Client: The target is a molybdopterin synthase sulfur carrier subunit from Pseudomonadota. Its surface mixes greasy side chains with amides and charges, so how does an antibody Fv cover the former without stranding the latter?

The target sequence is MIRILYFASLRERLGSDGETVSDAPGSVAALRAALAARGGDWQQAFAGDQRVLVAVNQEMADDASLLKDGDEVGFFPPVTGG

The starting VH and VL are VH: QVQLQESGPGLVAPSQSLSITCTVSGFSLSSSNVNWVRQPPGKGLEWLGMIRIGGSTNYNSALKSRLSISKDNSKSQVFLKMNSLHTDDTARYYCARNDYLGMGYWGQGTTLTVSS VL: DIVLTQSPASLSASVGETVTITCRASGNIGHYLAWYQQKQGKSPQLLVYYTDHLADGVPSRFSGSGSGTQYSLKINSLQPEDFGSYYCQHNYKGLGTFGGGTKLEIK

Predicted starting complex, target first:
Amino acid sequence: MIRILYFASLRERLGSDGETVSDAPGSVAALRAALAARGGDWQQAFAGDQRVLVAVNQEMADDASLLKDGDEVGFFPPVTGG
Amino acid sequence: QVQLQESGPGLVAPSQSLSITCTVSGFSLSSSNVNWVRQPPGKGLEWLGMIRIGGSTNYNSALKSRLSISKDNSKSQVFLKMNSLHTDDTARYYCARNDYLGMGYWGQGTTLTVSS
Amino acid sequence: DIVLTQSPASLSASVGETVTITCRASGNIGHYLAWYQQKQGKSPQLLVYYTDHLADGVPSRFSGSGSGTQYSLKINSLQPEDFGSYYCQHNYKGLGTFGGGTKLEIK
């Protein structure tokens, strides 16, 4: 079971502060893909060209980071650039 | 209300060991990571290390051989130990709660002077 | 380990001016860069996280930018309360490194 938190403007875009997924994907990359596969707002957020930023258990992470049961994942809006 | 408060010996002789305690309130050490940061007088911030929710640690590689961070969740305390003190270890020592946004909550810091 | 080099080390400016402080990383840090403000005699305060996201309560005259190894903090229309020291920090995979700092002084 993985707990997901959505932060900043990502909460408004997704209409959610967070959620729990019962099947723990093996990695952050797998989790992003699963969220994007939902379509709609999740696809627009997670499959887009600008990467949603990620932390695992309150540490900055990347797509290669492994996930295990009990982990917490935070997602943040992409850097918008100047 | 999230608070962190550092307490330490104030003055220590060179070659001795430092022990500083960070006492936290308003959050649980089972739900947040804690960092240690120091600042020598008139100088910049230097990250010392971190202890995670589960108790694993990361340290500044330049200081790793002399540092130890531990905690006691039931007492809401985090401990910084540093061996083989030099006068250059004179600094203000901070603990800070690390959340998803970074180090949003800091203690007031405690001053350590290393002098004979 | 990643080294962060801030420039300038000190900067004098007048109220109402716009200033830019830079932070160069010795390797790619993937936008995982924060900025902290420290006023004289006070603990540091988080201003910016993840390159350009403002912490709660931080005025919109502050902005961050950057990618790869080059990052900046811009302060538009300086106010008297903005003088102090500024530090960049990366916090990737449990490592936290600060830049050397920039002291912003009133001209």
């Amino acid at each position: 079971m993985i707990r997901i938190l959505y932060f900043a403007s990502l909460r408004e875009r997704l209409g959610s502060d967070g959620e729990t997924v019962s099947d723990a994907p093996g990695s952050v990359a797998a989790l992003r893909a699963a969220l994007a596969a939902r379509g709609g707002d999740w696809q627009q957020a997670f499959a887009g060209d600008q990467r949603v930023l990620v932390a695992v258990n309150q540490e900055m992470a990347d797509d290669a980071s492994l996930l295990k049961d009990g982990d917490e994942v935070g997602f943040f809006p992409p850097v918008t650039g100047g | 209300q999230v608070q962190l408060q550092e307490s330490g010996p104030g003055l220590v002789a060179p070659s001795q060991s430092l022990s500083i305690t960070c006492t936290v309130s308003g959050f649980s050490l089972s739900s947040s990571n804690v960092n240690w940061v120091r600042q020598p007088p008139g100088k910049g911030l230097e990250w010392l290390g971190m202890i995670r929710i589960g108790g694993s640690t990361n340290y500044n590689s330049a200081l790793k051989s002399r540092l130890s961070i531990s905690k006691d969740n039931s007492k809401s305390q985090v401990f910084l130990k540093m061996n083989s003190l030099h006068t250059d270890d004179t600094a203000r020592y901070y603990c800070a709660r690390n959340d998803y946004l970074g180090m949003g909550y800091w203690g007031q810091g405690t001053t350590l002077t290393v002098s004979s | 380990d990643i080294v962060l080099t801030q420039s300038p080390a000190s900067l004098s400016a007048s109220v109402g001016e716009t200033v830019t402080i830079t932070c160069r990383a010795s390797g790619n840090i993937g936008h995982y860069l924060a900025w902290y403000q420290q006023k004289q005699g006070k603990s540091p305060q988080l201003l910016v996280y993840y390159t350009d996201h403002l912490a709660d309560g931080v005025p919109s005259r502050f902005s961050g930018s950057g990618s790869g190894t080059q990052y900046s903090l811009k302060i538009n229309s300086l106010q008297p309360e903005d003088f102090g020291s500024y530090y960049c920090q990366h916090n990737y995979k449990g490592l936290g490194t600060f830049g050397g700092g920039t002291k912003l002084e009133i001209k």

Consultant: We can take it variant by variant, comparing each with the parent sequence, meaning the best design so far. All structures and binding effects here are computed, with nothing measured. Numbering runs sequentially along each chain.

Client: Does N to D at VH position 33, with H to Y at VL 31, raise, lower or preserve binding?

Consultant: The starting Fv has no reliable pose, so neither old residue has known partners. The pair is predicted to lower binding. The variant's placement is also uncertain, so I cannot say why.

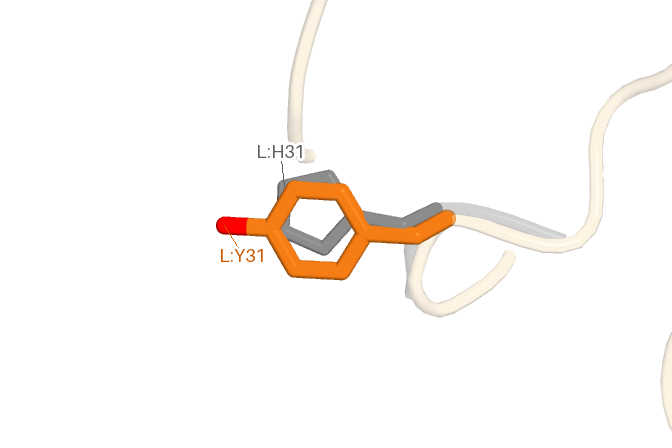
H to Y at VL 31, old binder overlaid on the new pose, with the old side chain gray, the new orange, and no target residue (otherwise blue) within range. Dashes in these pictures mark polar contacts in a single prediction; the text counts only contacts that most of the models share.

Client: Are N to V at VH 33, R to F at VH 52 and Y to R at VL 32 an upgrade?

Consultant: No, a predicted downgrade. Two polar VH side chains turn hydrophobic, but no trustworthy pose emerges.

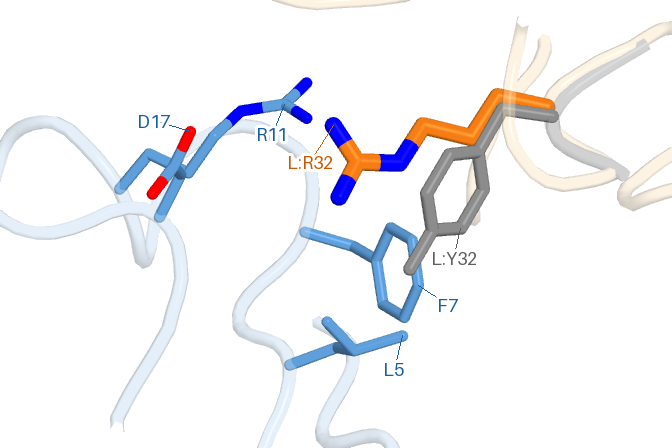
Y to R at VL 32, old binder overlaid, with target L5, F7, R11 and D17.

Client: What's the likely effect of H to Y at 31, H to W at 53 and K to L at 93, all in VL?

Consultant: Likely a loss in binding. The added hydrophobic surface finds no definite place on the target.

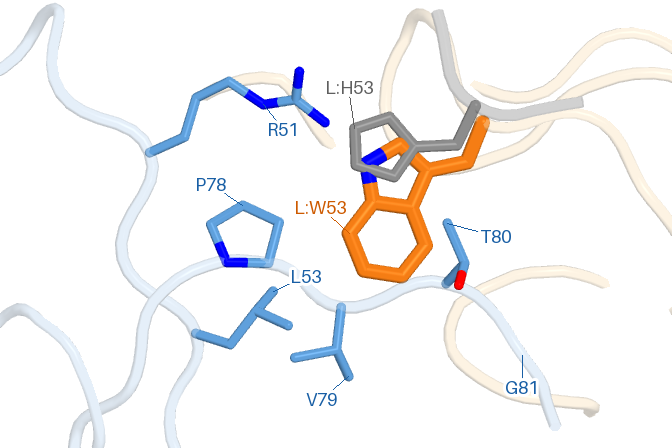
H to W at VL 53, old binder overlaid, with target L53, P78 and V79.

Client: Might Y to V at VH 100, with H to F at VL 53, bind more poorly?

Consultant: Yes, poorer binding is expected. The docking stays unresolved, and neither change can be blamed alone.

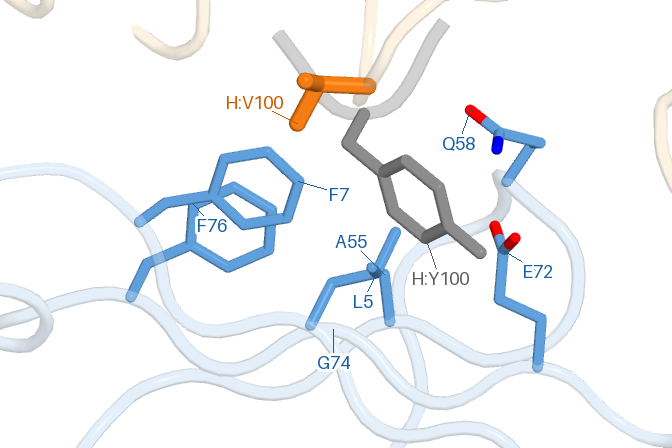
Y to V at VH 100, with target F7, A55, G74 and F76.

Client: Is the binder improved by R to T at VH 52 and G to Y at VL 94?

Consultant: It appears not; predicted binding worsens. A charge and a flexible glycine are gone, but there are no dependable contacts to interpret.

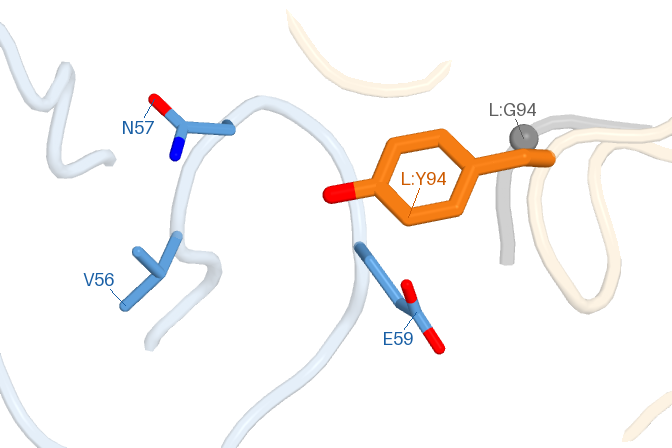
G to Y at VL 94, old binder overlaid, with target V56, N57 and E59.

Client: Which way does binding go with L to A at VH 101, N to S at VL 91 and G to M at VL 94?

Consultant: Down, by prediction. Reshaping both CDR3 loops this way leaves the pose unsettled.

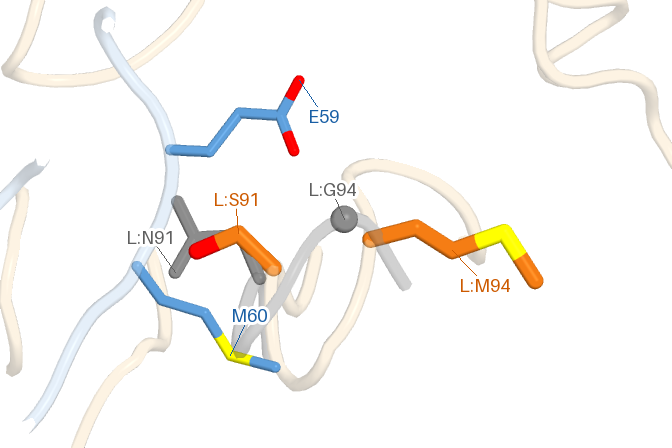
G to M at VL 94 and N to S at VL 91, with target E59 and M60.

Client: Is it an upgrade to make S to P at VH 32, Y to S at VH 100 and Y to E at VL 32?

Consultant: No, the model makes it a downgrade. Two aromatic rings are removed, and there is still no credible complex.

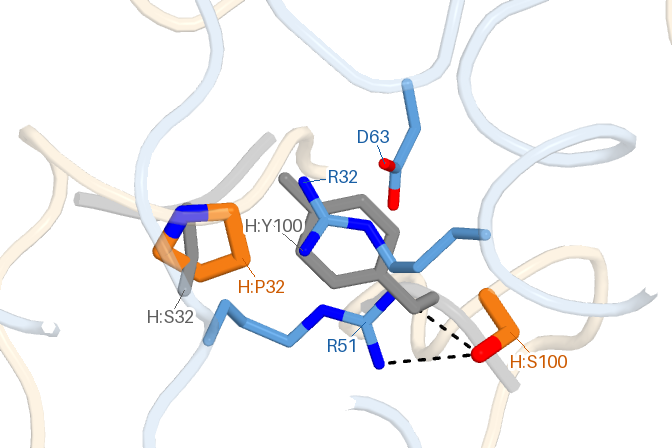
Y to S at VH 100 and S to P at VH 32, old binder overlaid, with target R32, R51 and D63.

Client: What should N to T at VL 91 and Y to R at VL 92 do?

Consultant: They likely weaken binding, with no firm pose to explain it. The starting sequence remains the parent.

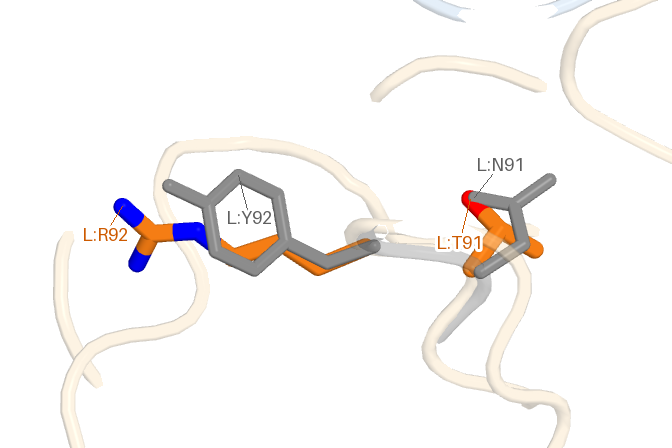
Y to R at VL 92 and N to T at VL 91, old binder overlaid, with no target residue within range.

Client: Might S to N at VH 31, Y to F at VH 100 and D to A at VL 52 bind more poorly?

Consultant: The old residues again have no assignable contacts. No; this variant is predicted to bind better, and becomes the parent sequence. A definite pose appears, with VH F100 against target F7, A55, G74 and F76, VL A52 against target V79, and VH N31 grazing target R3, Q58 and E72. Shedding a hydroxyl and a carboxylate plausibly makes those nonpolar patches easier to cover, since polar groups are costly to bury unpaired. The three changes share the credit.

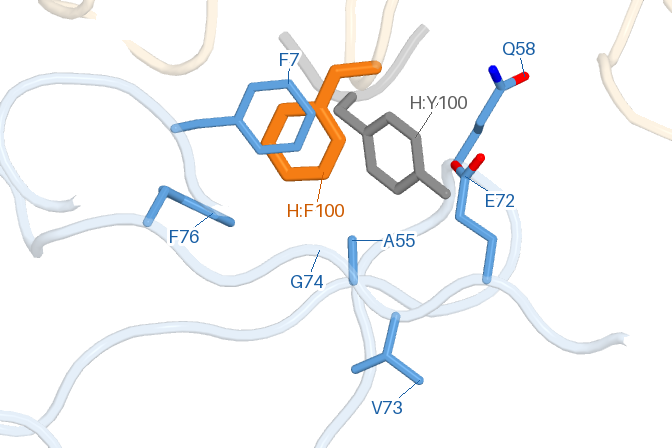
Y to F at VH 100, with target F7, A55, G74 and F76.

Client: Is that binder improved by N to Q at VH 33, M to I at VH 103 and Y to N at VL 32?

Consultant: VH N33 hydrogen-bonds to the backbone of target N57 and, through its own backbone, to target Q58. VH M103 has no lasting contact, and VL Y32 rests on target M60.

Predicted binding does improve, so all three carry forward. VH Q33 keeps the Q58 bond and trades the N57 bond for one to target E59, perhaps because the longer amide reaches the carboxylate. VH I103 stays off the target, VL N32 only brushes M60, and VH N98 loses its packing on Q58.

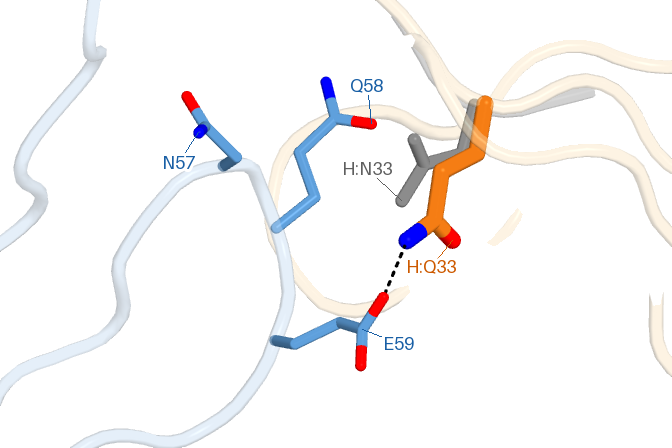
N to Q at VH 33, with target N57, Q58 and E59.

Client: Do Q to H at 33, N to S at 98 and L to N at 101, all in VH, raise, lower or preserve binding?

Consultant: Q33 bonds to target Q58 and E59, N98 skims Q58, and L101 lies against target Q58, E59 and F76. The changes lower predicted binding sharply, and the pose becomes unreliable. Losing the amide while putting a polar group beside F76 may undermine polar and hydrophobic contacts at once.

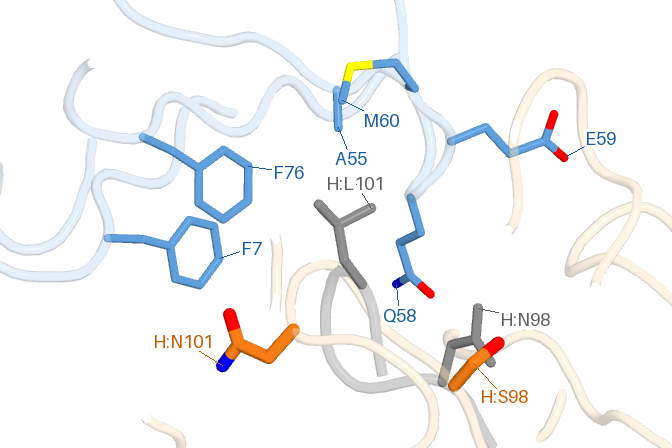
L to N at VH 101 and N to S at VH 98, with target Q58, E59 and F76.

Client: Are G to N at VH 54 and N to K at VL 91 an upgrade?

Consultant: Neither old residue touches the target consistently. Yes, it's a predicted upgrade and the new parent sequence. The new residues make no lasting contact either, but VH N98 now packs against target Q58 and VL Y92 against target M60, while VH L101 leaves Q58. The effect may be indirect, through loop shape; the contacts don't settle it.

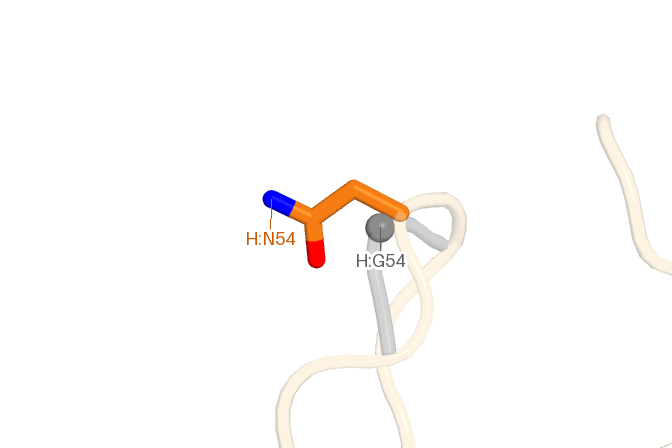
G to N at VH 54, with no target residue within range.

Client: What's the likely effect of I to P at VH 53 and D to H at VH 99?

Consultant: I53 leans on target N57, and D99 has no regular partner. Likely no real change, so the parent stays. P53 loses N57, H99 just reaches target F7, and VH S32 drops its hydrogen bond to target Q58. Those lost contacts may be dispensable, or offset by the histidine.

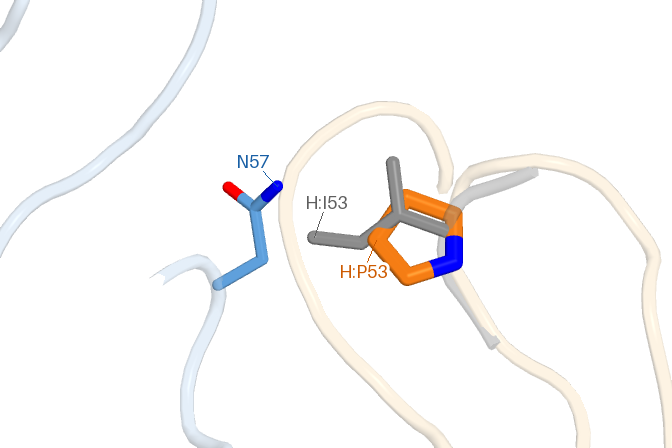
I to P at VH 53, with target N57.

Client: Might N to Q at VH 98, with G to V at VL 94, bind more poorly?

Consultant: N98 packs against target Q58, and G94 lightly touches target E59. Yes, much poorer binding is expected. Q98 keeps its packing and adds a bond from its backbone to Q58, but V94 is off the target, VH L101 loses E59, and VL Y92 loses target M60. The extra bulk may displace neighbors, costing more than one hydrogen bond repays.

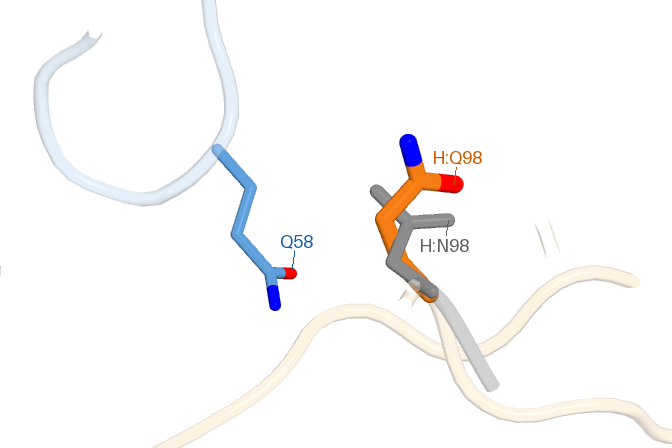
N to Q at VH 98, with target Q58.

Client: Is the binder improved by N to Q at 31, S to D at 32 and L to M at 101, all in VH?

Consultant: N31 hydrogen-bonds to target R3 and S32 to target Q58, while L101 covers target E59 and F76. It appears not; predicted binding falls steeply. Q31 gives up R3 for a bond from its backbone to Q58, D32 still bonds to Q58, and M101 scarcely meets F76. VH F100 gains target L5, N57 and Q58, but VH Q33 and N98 lose Q58, and VH I53 loses N57. The loops seem to shift into a poorer fit.

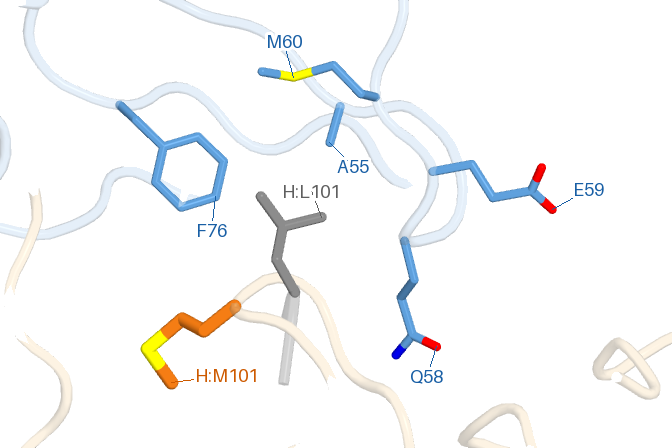
L to M at VH 101, with target Q58, E59 and F76.

Client: Do I to S at VH 53 and Y to F at VL 50 raise, lower or preserve binding?

Consultant: I53 contacts target N57, and Y50 spans target L53, M60, F76 and V79. They lower it, by prediction. F50 keeps those partners, S53 loses N57, and VH S32 loses its bond to target Q58. The proline variant tolerated the same losses, so serine itself or the missing tyrosine hydroxyl may matter, though the contacts cannot say which.

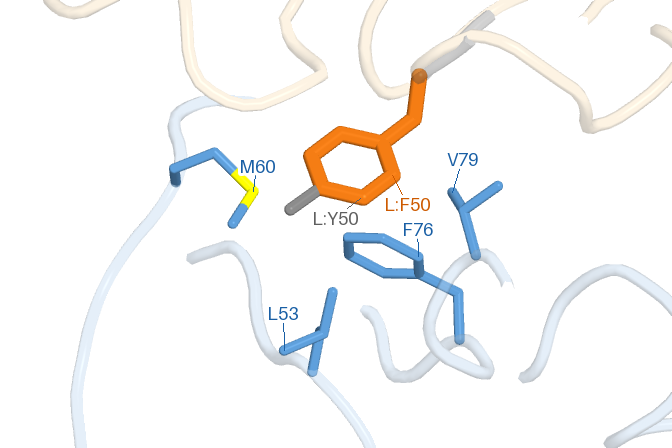
Y to F at VL 50, with target L53, M60, F76 and V79.

Client: Are R to Y at VH 52 and G to R at VL 94 an upgrade?

Consultant: R52 packs against target E59 and forms a salt bridge with it, while G94 only grazes it. No, it's a large predicted downgrade. Y52 keeps the packing and R94 takes over the salt bridge, but VH S32 and Q33 lose their bonds to target Q58, and Q33 its bond to E59. Supplying the charge from VL apparently fails to preserve the surrounding network.

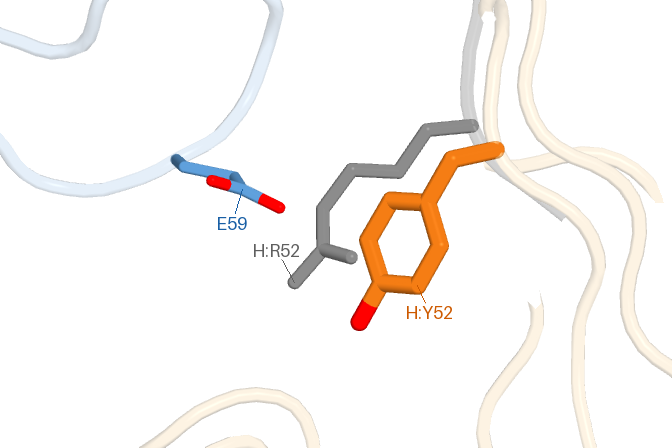
R to Y at VH 52, with target E59.

Client: Which design comes out best, and what does this target want?

Consultant: The last parent sequence, which has a confidently modelled interface and is predicted to bind far better than the start: VH: QVQLQESGPGLVAPSQSLSITCTVSGFSLSNSQVNWVRQPPGKGLEWLGMIRINGSTNYNSALKSRLSISKDNSKSQVFLKMNSLHTDDTARYYCARNDFLGIGYWGQGTTLTVSS VL: DIVLTQSPASLSASVGETVTITCRASGNIGHNLAWYQQKQGKSPQLLVYYTAHLADGVPSRFSGSGSGTQYSLKINSLQPEDFGSYYCQHKYKGLGTFGGGTKLEIK

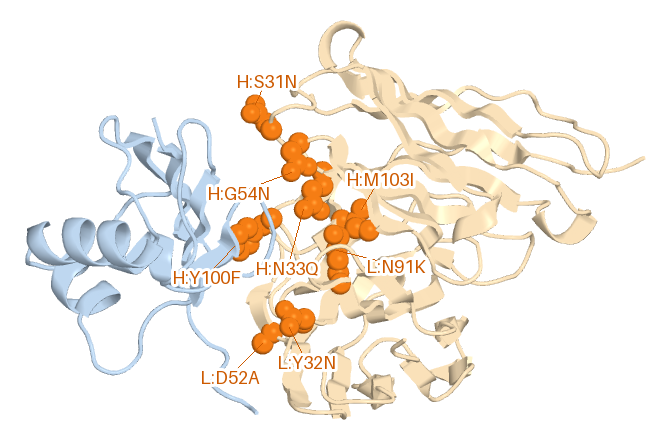
The final complex, target pale blue and binder pale orange, with side chains that differ from the start as orange spheres.

The predictions favor hydrophobic cover for the target's nonpolar face: phenylalanine at VH 100 on F7, A55, G74 and F76, leucine at VH 101 beside F76, and tyrosine at VL 50 across L53, M60, F76 and V79. VL H31, T51 and a small, uncharged A52 surround target V79, while VL Y92 meets target M60 and VL H53 packs on target A8 and P77.

The polar loop at target N57 to E59 favors hydrogen-bonding partners and a positive charge. VH Q33 bonds to all three residues in the final model, VH S32 and N98 engage Q58, and VH R52 pairs with E59. Elsewhere, VH N31 bonds to target R3 and VL D56 forms a salt bridge with target R11.

The predictions argue against replacing VH R52 or L101, shrinking the ring at VH 100, or adding bulk at VL 94, though each was tried only alongside other changes. A new contact is of little use when it comes at the cost of the surrounding network.